# A helical minibinder against alkylmercury lyase

The starting design was a 90-residue minibinder that rested two helices against alkylmercury lyase from Actinomycetota. Every structure and every effect on binding described here came from a computational model, and none was measured.

Target sequence: MNAPRRDPGVQILHVPDCPLVERLRLLLEECMAEIGTNERVDVLVGDYPSPTLLIDGIDVASGEPIRDGASCRLDLPTRTQILGALTGGREGRRARRAD

Starting design: SEERRRRLLRRMARSHKRSLERIIRRQVRLRRRYRFDKKAQEIHLRLVRKVMELRELLEKEPSEEIIDRMERTMAEIISLFDELEREVKQ

In silico complex, binder last:
Amino acid sequence: MNAPRRDPGVQILHVPDCPLVERLRLLLEECMAEIGTNERVDVLVGDYPSPTLLIDGIDVASGEPIRDGASCRLDLPTRTQILGALTGGREGRRARRAD
Amino acid sequence: SEERRRRLLRRMARSHKRSLERIIRRQVRLRRRYRFDKKAQEIHLRLVRKVMELRELLEKEPSEEIIDRMERTMAEIISLFDELEREVKQ
Repeated sequence: MNAPRRDPGVQILHVPDCPLVERLRLLLEECMAEIGTNERVDVLVGDYPSPTLLIDGIDVASGEPIRDGASCRLDLPTRTQILGALTGGREGRRARRAD
Repeated sequence: SEERRRRLLRRMARSHKRSLERIIRRQVRLRRRYRFDKKAQEIHLRLVRKVMELRELLEKEPSEEIIDRMERTMAEIISLFDELEREVKQ
């Protein structure tokens, strides 16, 4: 949990011309369809570790908050990691909203 | 038999998948320890493109041709990774 905001979300962060971003987007879309979610996916281009999938502020592949600065990576989140993060984040967002 | 041949090819493909997983873990360690300057980032982009090629080959039904292409692609990945390591460690 990074910030005390009530609207965490699903974000893809990448540098311009990142060759792996489309593979990540497709995998995420498949996982979202599998669990039936229509959450908005924000795509941010900038000086980030690339590509990064953030769910509720956590880098799904590493389980840690995002690091500063552009860097290239080969470690994409697995289907299992994405599904777990989408399911866990969804429950957490709903619980916080209900409060 | 054809079924025995297919099982052998699938075993070879699984071995290549494990090699790729080791390459990725090695890259993660380098990325966490070193900063990538412009030249290192250029080498890494070439490496990423080859990794994408290998991943696509791993998704196909293995054949002798597919296995041969995996091996050639892996040789290129290893060469690019060695080049990347030399660049980031200087």

Binder helix 1 lay along the target loop running from S71 to D75, meeting it with I24, Q27, V28 and R31. Helix 2 reached the same loop with Q41, H44, V48, V51 and R55. It also covered the target's P19 and L20 with L45, V48 and M52, while R55 and E59 met the target's helical R23.

Mutations always refer to the binder. Each mutant was made from, and compared with, the working design, meaning the best design up to that point.

## The C72–D75 loop and R23 of the target

Taken together, R31->A in helix 1 and E59->D in helix 2 appeared to disfavor predicted binding. R31 had lain along target residues S71 to R73, hydrogen bonded to the C72 backbone and formed a salt bridge with D75. E59 had paired with the target's R23. The mutant could not be placed reliably. Alanine cannot replace arginine's polar contacts and aspartate has less reach than glutamate, but this pair alone did not show which mattered.

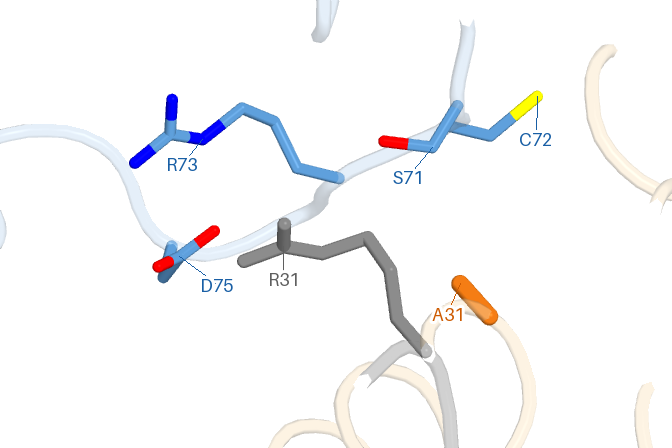
R31->A beside target S71, C72, R73 and D75, with the old side chain gray, the new one orange and target residues blue. Dashes in these pictures mark polar contacts in a single prediction; the discussion ignores those that don't recur across predictions.

For Q27->H in helix 1, the predicted effect was favorable for binding. Glutamine had hydrogen bonded to the target backbone at C72 and L74. Histidine gave up those bonds but stayed against the target's R73 and L74. Elsewhere, binder L47 gained contact with target L74, and binder M52 lost target P19. A compact, flat ring may have fitted the loop well enough to outweigh the lost bonds. H27 entered the working design.

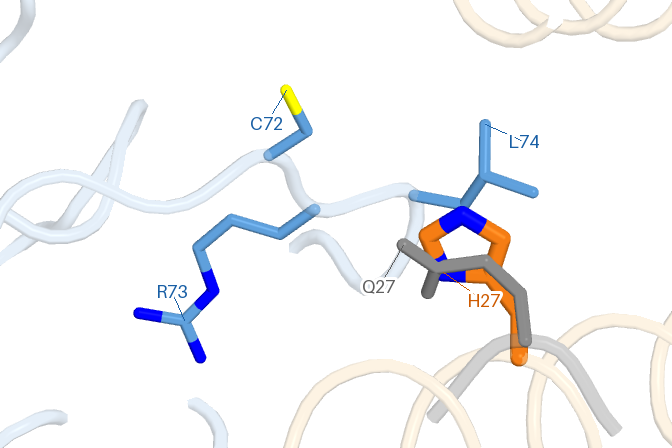
Q27->H with target C72, R73 and L74.

The model suggested that E59->D, now alone, left affinity about where it was. The shorter acid lost the salt bridge to target R23 and found no stable replacement. That bridge therefore seemed dispensable here, which pointed to R31->A as the likelier cause of the earlier loss, although the background had changed. E59 stayed.

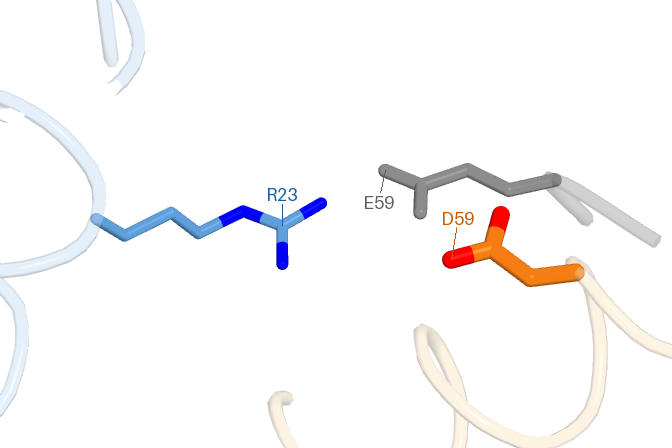
E59->D with target R23.

## Around P19, L20 and L74 of the target

As a pair, V48->I and R55->K in helix 2 appeared to disfavor predicted binding strongly. V48 had sat among the target's P19, L20 and L74. R55 had hydrogen bonded to the target's L74 backbone while lying against the like-charged R23. The model found no dependable placement for the mutant. Isoleucine may have crowded the site, or lysine may have lost the bond while keeping the repulsion.

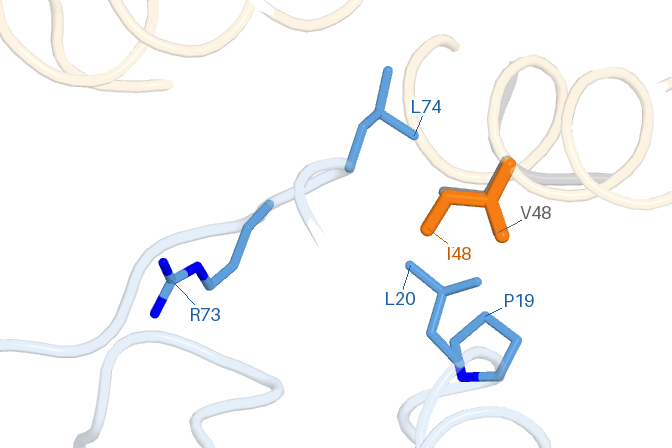
V48->I, laid onto the earlier design's pose, with target P19, L20, R73 and L74.

For V48->R with R55->Q, the computed effect was unfavorable for binding. Again the binding mode was uncertain, so the new contacts could not be read. Glutamine removed a positive charge beside target R23, but arginine put a long, charged side chain where valine had met nonpolar ones. That mismatch was a plausible cause, though it was not tested separately.

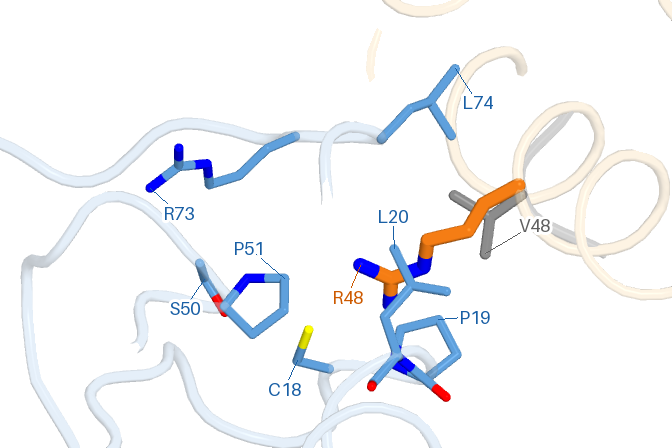
V48->R, laid onto the earlier design's pose, with target residues including P19, L20, R73 and L74.

The model suggested that H27->Y left affinity far lower than before. Histidine had fitted against the target's R73 and L74, whereas the tyrosine mutant had no trustworthy pose. The space that accepted glutamine and histidine may have been too tight for the larger ring.

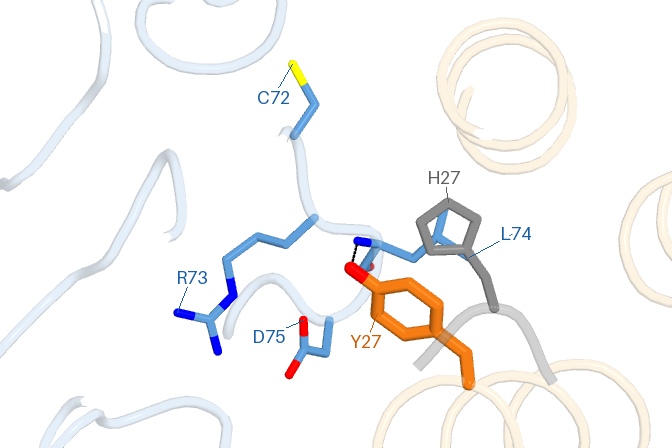
H27->Y with target C72, R73, L74 and D75.

In combination, V48->A and R55->L appeared to favor predicted binding. Alanine kept the target's P19 and L20 but no longer reached L74. Leucine stayed against target R23, without arginine's charge or backbone hydrogen bond. Binder R49 gained contact with target P19, and M52 with target R23, while R31 lost the target's S71 and its bond to C72. Less bulk at 48 may have let the helix settle, and leucine may have relieved repulsion, but the shares could not be separated. Both mutations were carried forward.

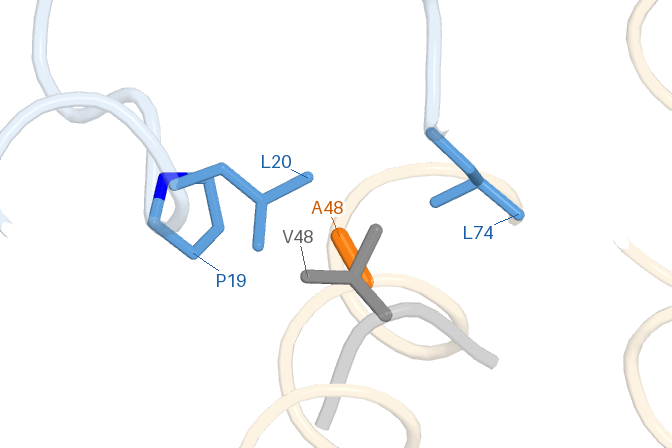
V48->A with target P19, L20 and L74.

For L45->M in helix 2, the modelled effect was favorable for binding. Both residues lay against the target's P19, so the contacts did not explain the gain. Flexible, unbranched methionine may have followed the proline's surface more closely. M45 joined the working design.

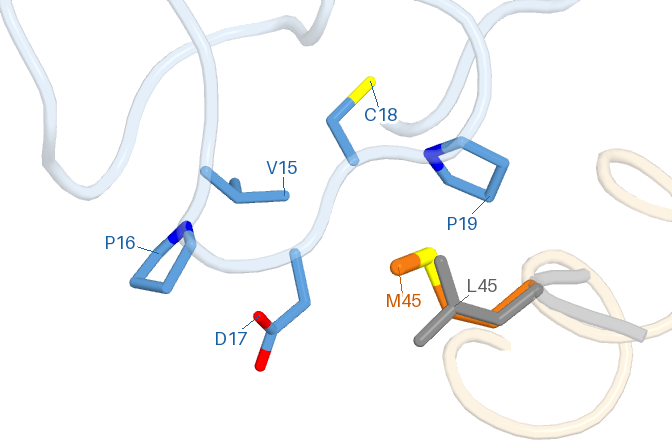
L45->M with target residues V15 through P19.

## Around C72 of the target

The model suggested that H44->D in helix 2 left affinity lower than before. Histidine had by now spanned the target's C72, R73 and L74. Aspartate reached only C72, adding a hydrogen bond to its backbone. Binder R31 regained its contacts with target S71 and C72, and M45 also reached C72. However, H27 and R31 no longer rested on target R73, and binder F36 left C72. Broad coverage of the loop seemed to be worth more than the new bonds. H44 was retained.

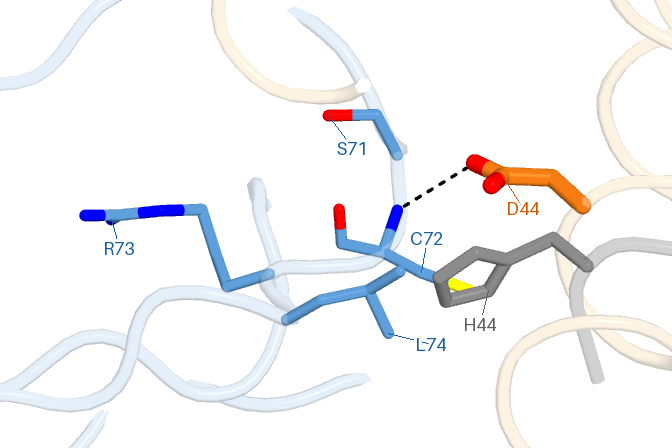
H44->D with target S71, C72, R73 and L74.

Taken on its own, F36->L in a binder loop appeared to disfavor predicted binding. Leucine touched the target's C72 just as phenylalanine had, so no lost partner accounted for the result. The aromatic ring may have covered the cysteine more fully or supported the binder's own fold.

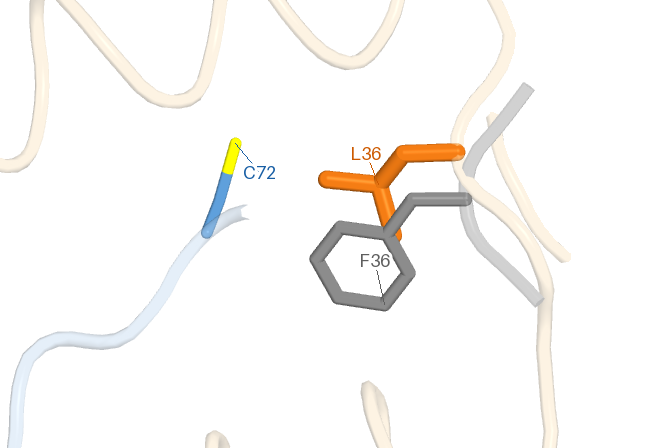
F36->L with target C72.

## The target helix at L20 and R23

For M52->Q in helix 2, the predicted effect was favorable for binding. Methionine had touched the target's L20 and R23, while glutamine kept only L20. No new contact explained the improvement, although a neutral polar group may suit the border between a leucine and a charged residue. Q52 became part of the working design.

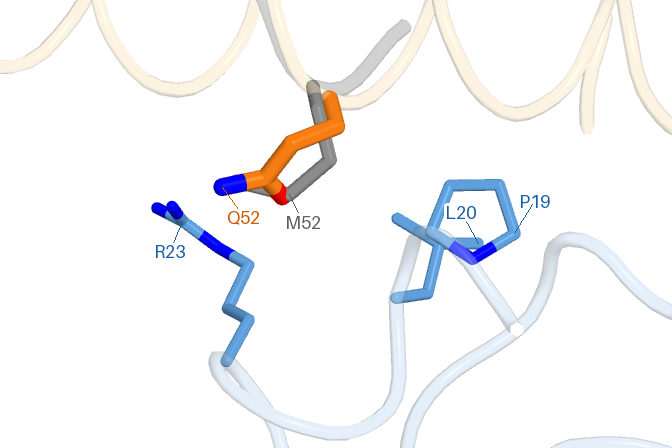
M52->Q with target P19, L20 and R23.

The model suggested that L55->E left affinity much lower than before. Glutamate stayed against target R23 and added a salt bridge to it, and binder A48 regained a contact with target L20 that had lapsed. Those gains gave no hint of the loss. Stripping water from a carboxylate is costly, and binder E59, a turn away, already offered R23 an acid. Uncharged leucine probably suited this position better.

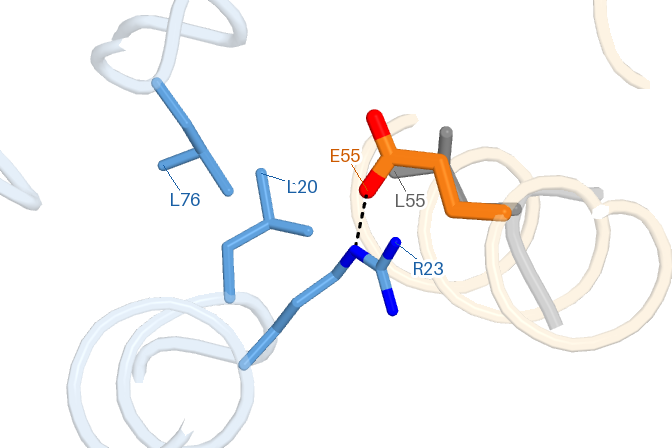
L55->E with target L20, R23 and L76.

## Across the interface, from D75 to V15 of the target

By itself, I24->N in helix 1 appeared to disfavor predicted binding heavily. Isoleucine had rested on the target's L74 and D75, whereas asparagine only grazed L74 and the binder shifted. Binder H27 lost target R73, and V28 lost target D75. R31 moved away from the target's R73 toward S71 and C72, and binder Y34 also met C72. I24 seemed to have held helix 1 in position in a way the smaller, polar residue could not.

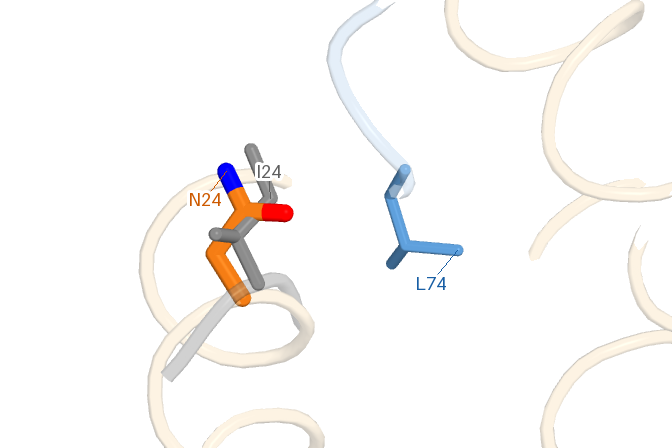
I24->N with target L74, the old binder laid onto the new pose.

For E59->I, the computed effect was unfavorable for binding. The salt bridge to target R23 gave way to a marginal contact, although binder A48 picked up target L20. Aspartate had earlier lost the same bridge without cost, so the missing bridge was an incomplete explanation. An acid may be useful near R23 even without pairing, or a β-branched hydrophobic residue may suit this part of the helix poorly.

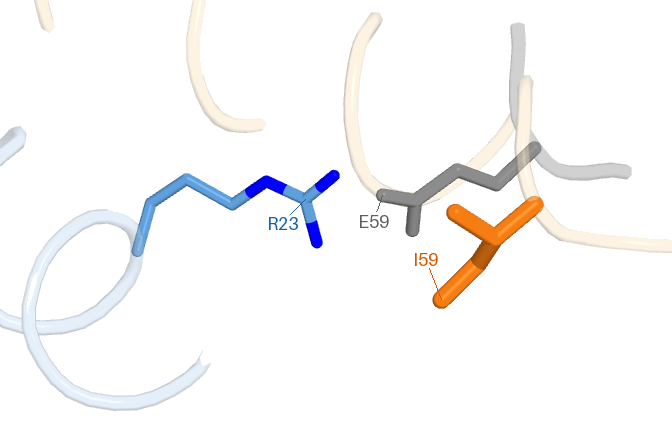
E59->I with target R23.

The model suggested that A48->V, restoring the original residue, left affinity far lower than before. Valine added the target's L74 to alanine's contact with P19. Binder H44 and Q52 gained hydrogen bonds to the target backbone at C72 and P19, respectively, and M45 reached C72. But H27 lost target R73, and F36 and Q41 both lost target C72. The extra bulk probably disturbed the fit around it. This supported a role for alanine in the earlier double mutant, and A48 stayed.

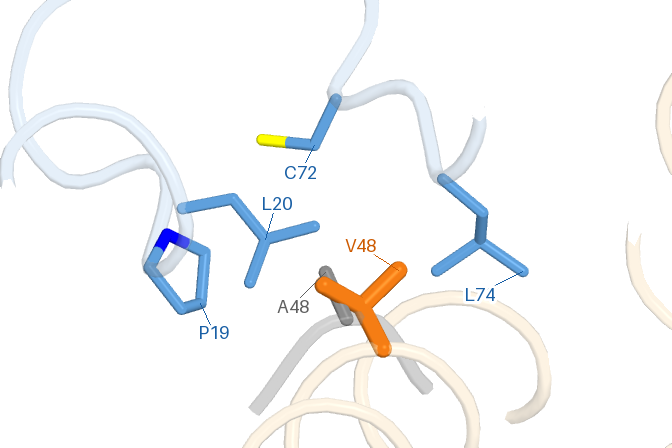
A48->V with target P19, L20, C72 and L74.

Taken alone, M45->Q appeared to be strongly unfavorable for predicted binding. In the working design, methionine had come to touch the target's V15 as well as P19. Glutamine, though similar in length, kept only P19. This nonpolar patch seemed to need a hydrophobic partner, consistent with leucine also having served there.

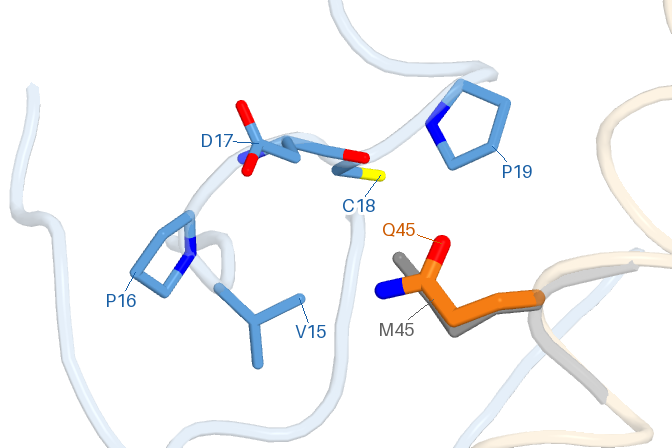
M45->Q with target residues V15 through P19.

For A48->G with V51->A, both in helix 2, the modelled effect was very unfavorable for binding. Alanine at 48 had met target P19, and valine at 51 had met target L74. The smaller replacements made only glancing contacts. The pair probably hollowed out the nonpolar center, and glycine may also have weakened the helix. Neither mutation could be blamed alone.

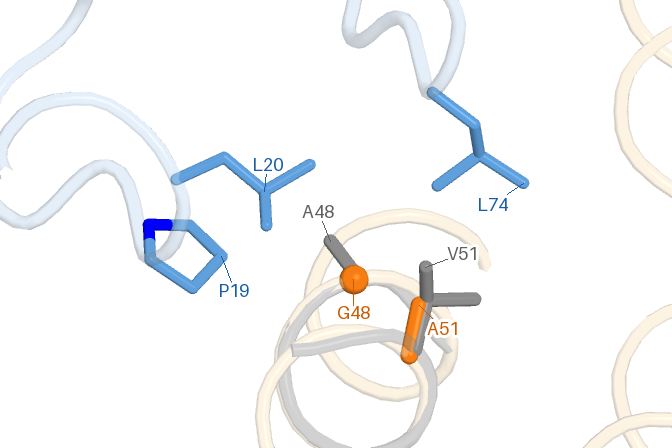
A48->G and V51->A with target P19, L20 and L74.

The model suggested that E56->K in helix 2 left affinity lower than before. Both side chains only brushed the target's R23, and binder A48 gained contact with target L20. Direct contacts thus explained little, but reversing the charge near an arginine could have turned attraction into repulsion.

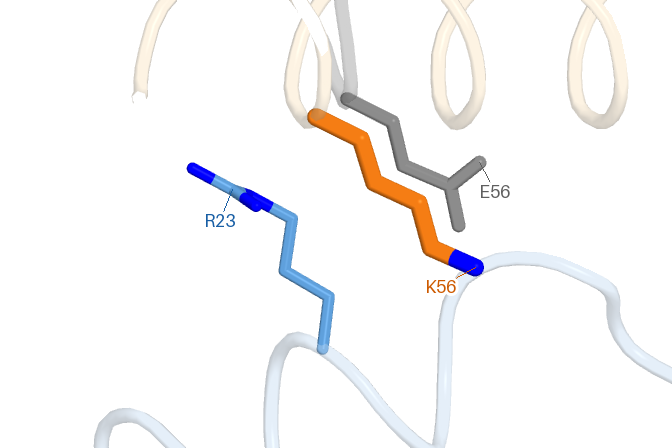
E56->K with target R23.

On its own, I24->M appeared to disfavor predicted binding sharply. Methionine kept isoleucine's contact with target L74 but lost D75. Since asparagine had also fared badly, the position seemed to depend on isoleucine's branched shape, with hydrophobicity alone being insufficient. I24 was retained.

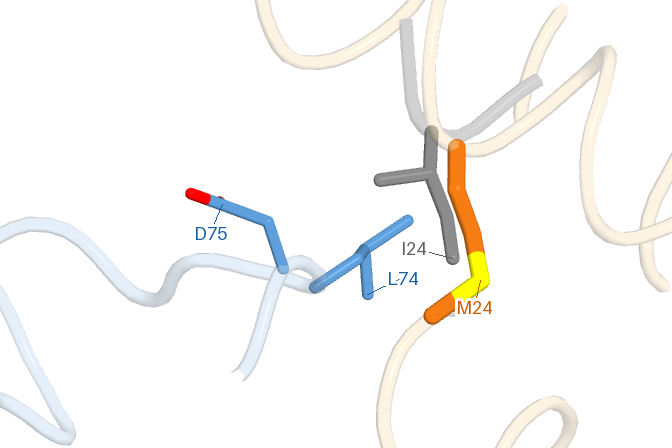
I24->M with target L74 and D75.

## The resulting complex

The best design overall was the M52->Q mutant, which also carried Q27->H, L45->M, V48->A and R55->L. It was predicted to bind far better than the starting design, with a confidently modelled interface.

Final design: SEERRRRLLRRMARSHKRSLERIIRRHVRLRRRYRFDKKAQEIHMRLARKVQELLELLEKEPSEEIIDRMERTMAEIISLFDELEREVKQ

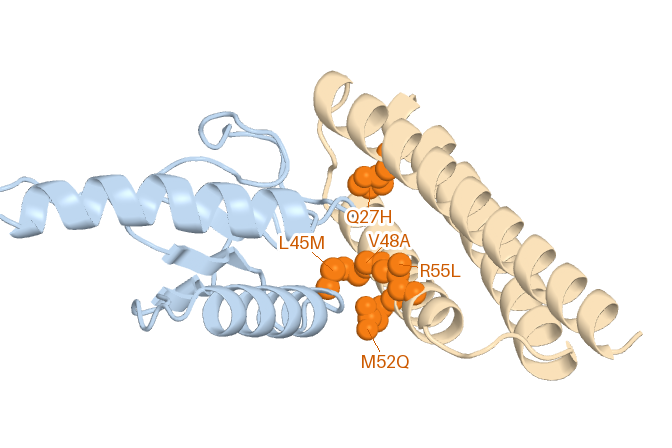
The final complex, with the target pale blue, the binder pale orange and side chains that differ from the start as orange spheres.

## What the target wants from a binder

The predictions favored close coverage of the target's C72–D75 loop. This came from branched, hydrophobic I24, compact rings at H27 and H44, and aromatic F36. R31, paired with target D75, and V51, against target L74, also seemed worth keeping, although each was changed only in a double mutant.

Over the target's V15, P19 and L20, the predictions favored flexible, hydrophobic M45, small A48 and neutral, polar Q52. Beside target R23, they favored uncharged L55, with acids nearby at 56 and 59.

The choices to avoid, according to the model, were extra bulk at 48, tyrosine at 27, asparagine or methionine at 24, glutamine at 45, an acid at 44 or 55, lysine at 56, and shrinking 48 and 51 together. Added hydrogen bonds and salt bridges did not reliably improve predicted binding, and the fit of the side chains appeared to matter more.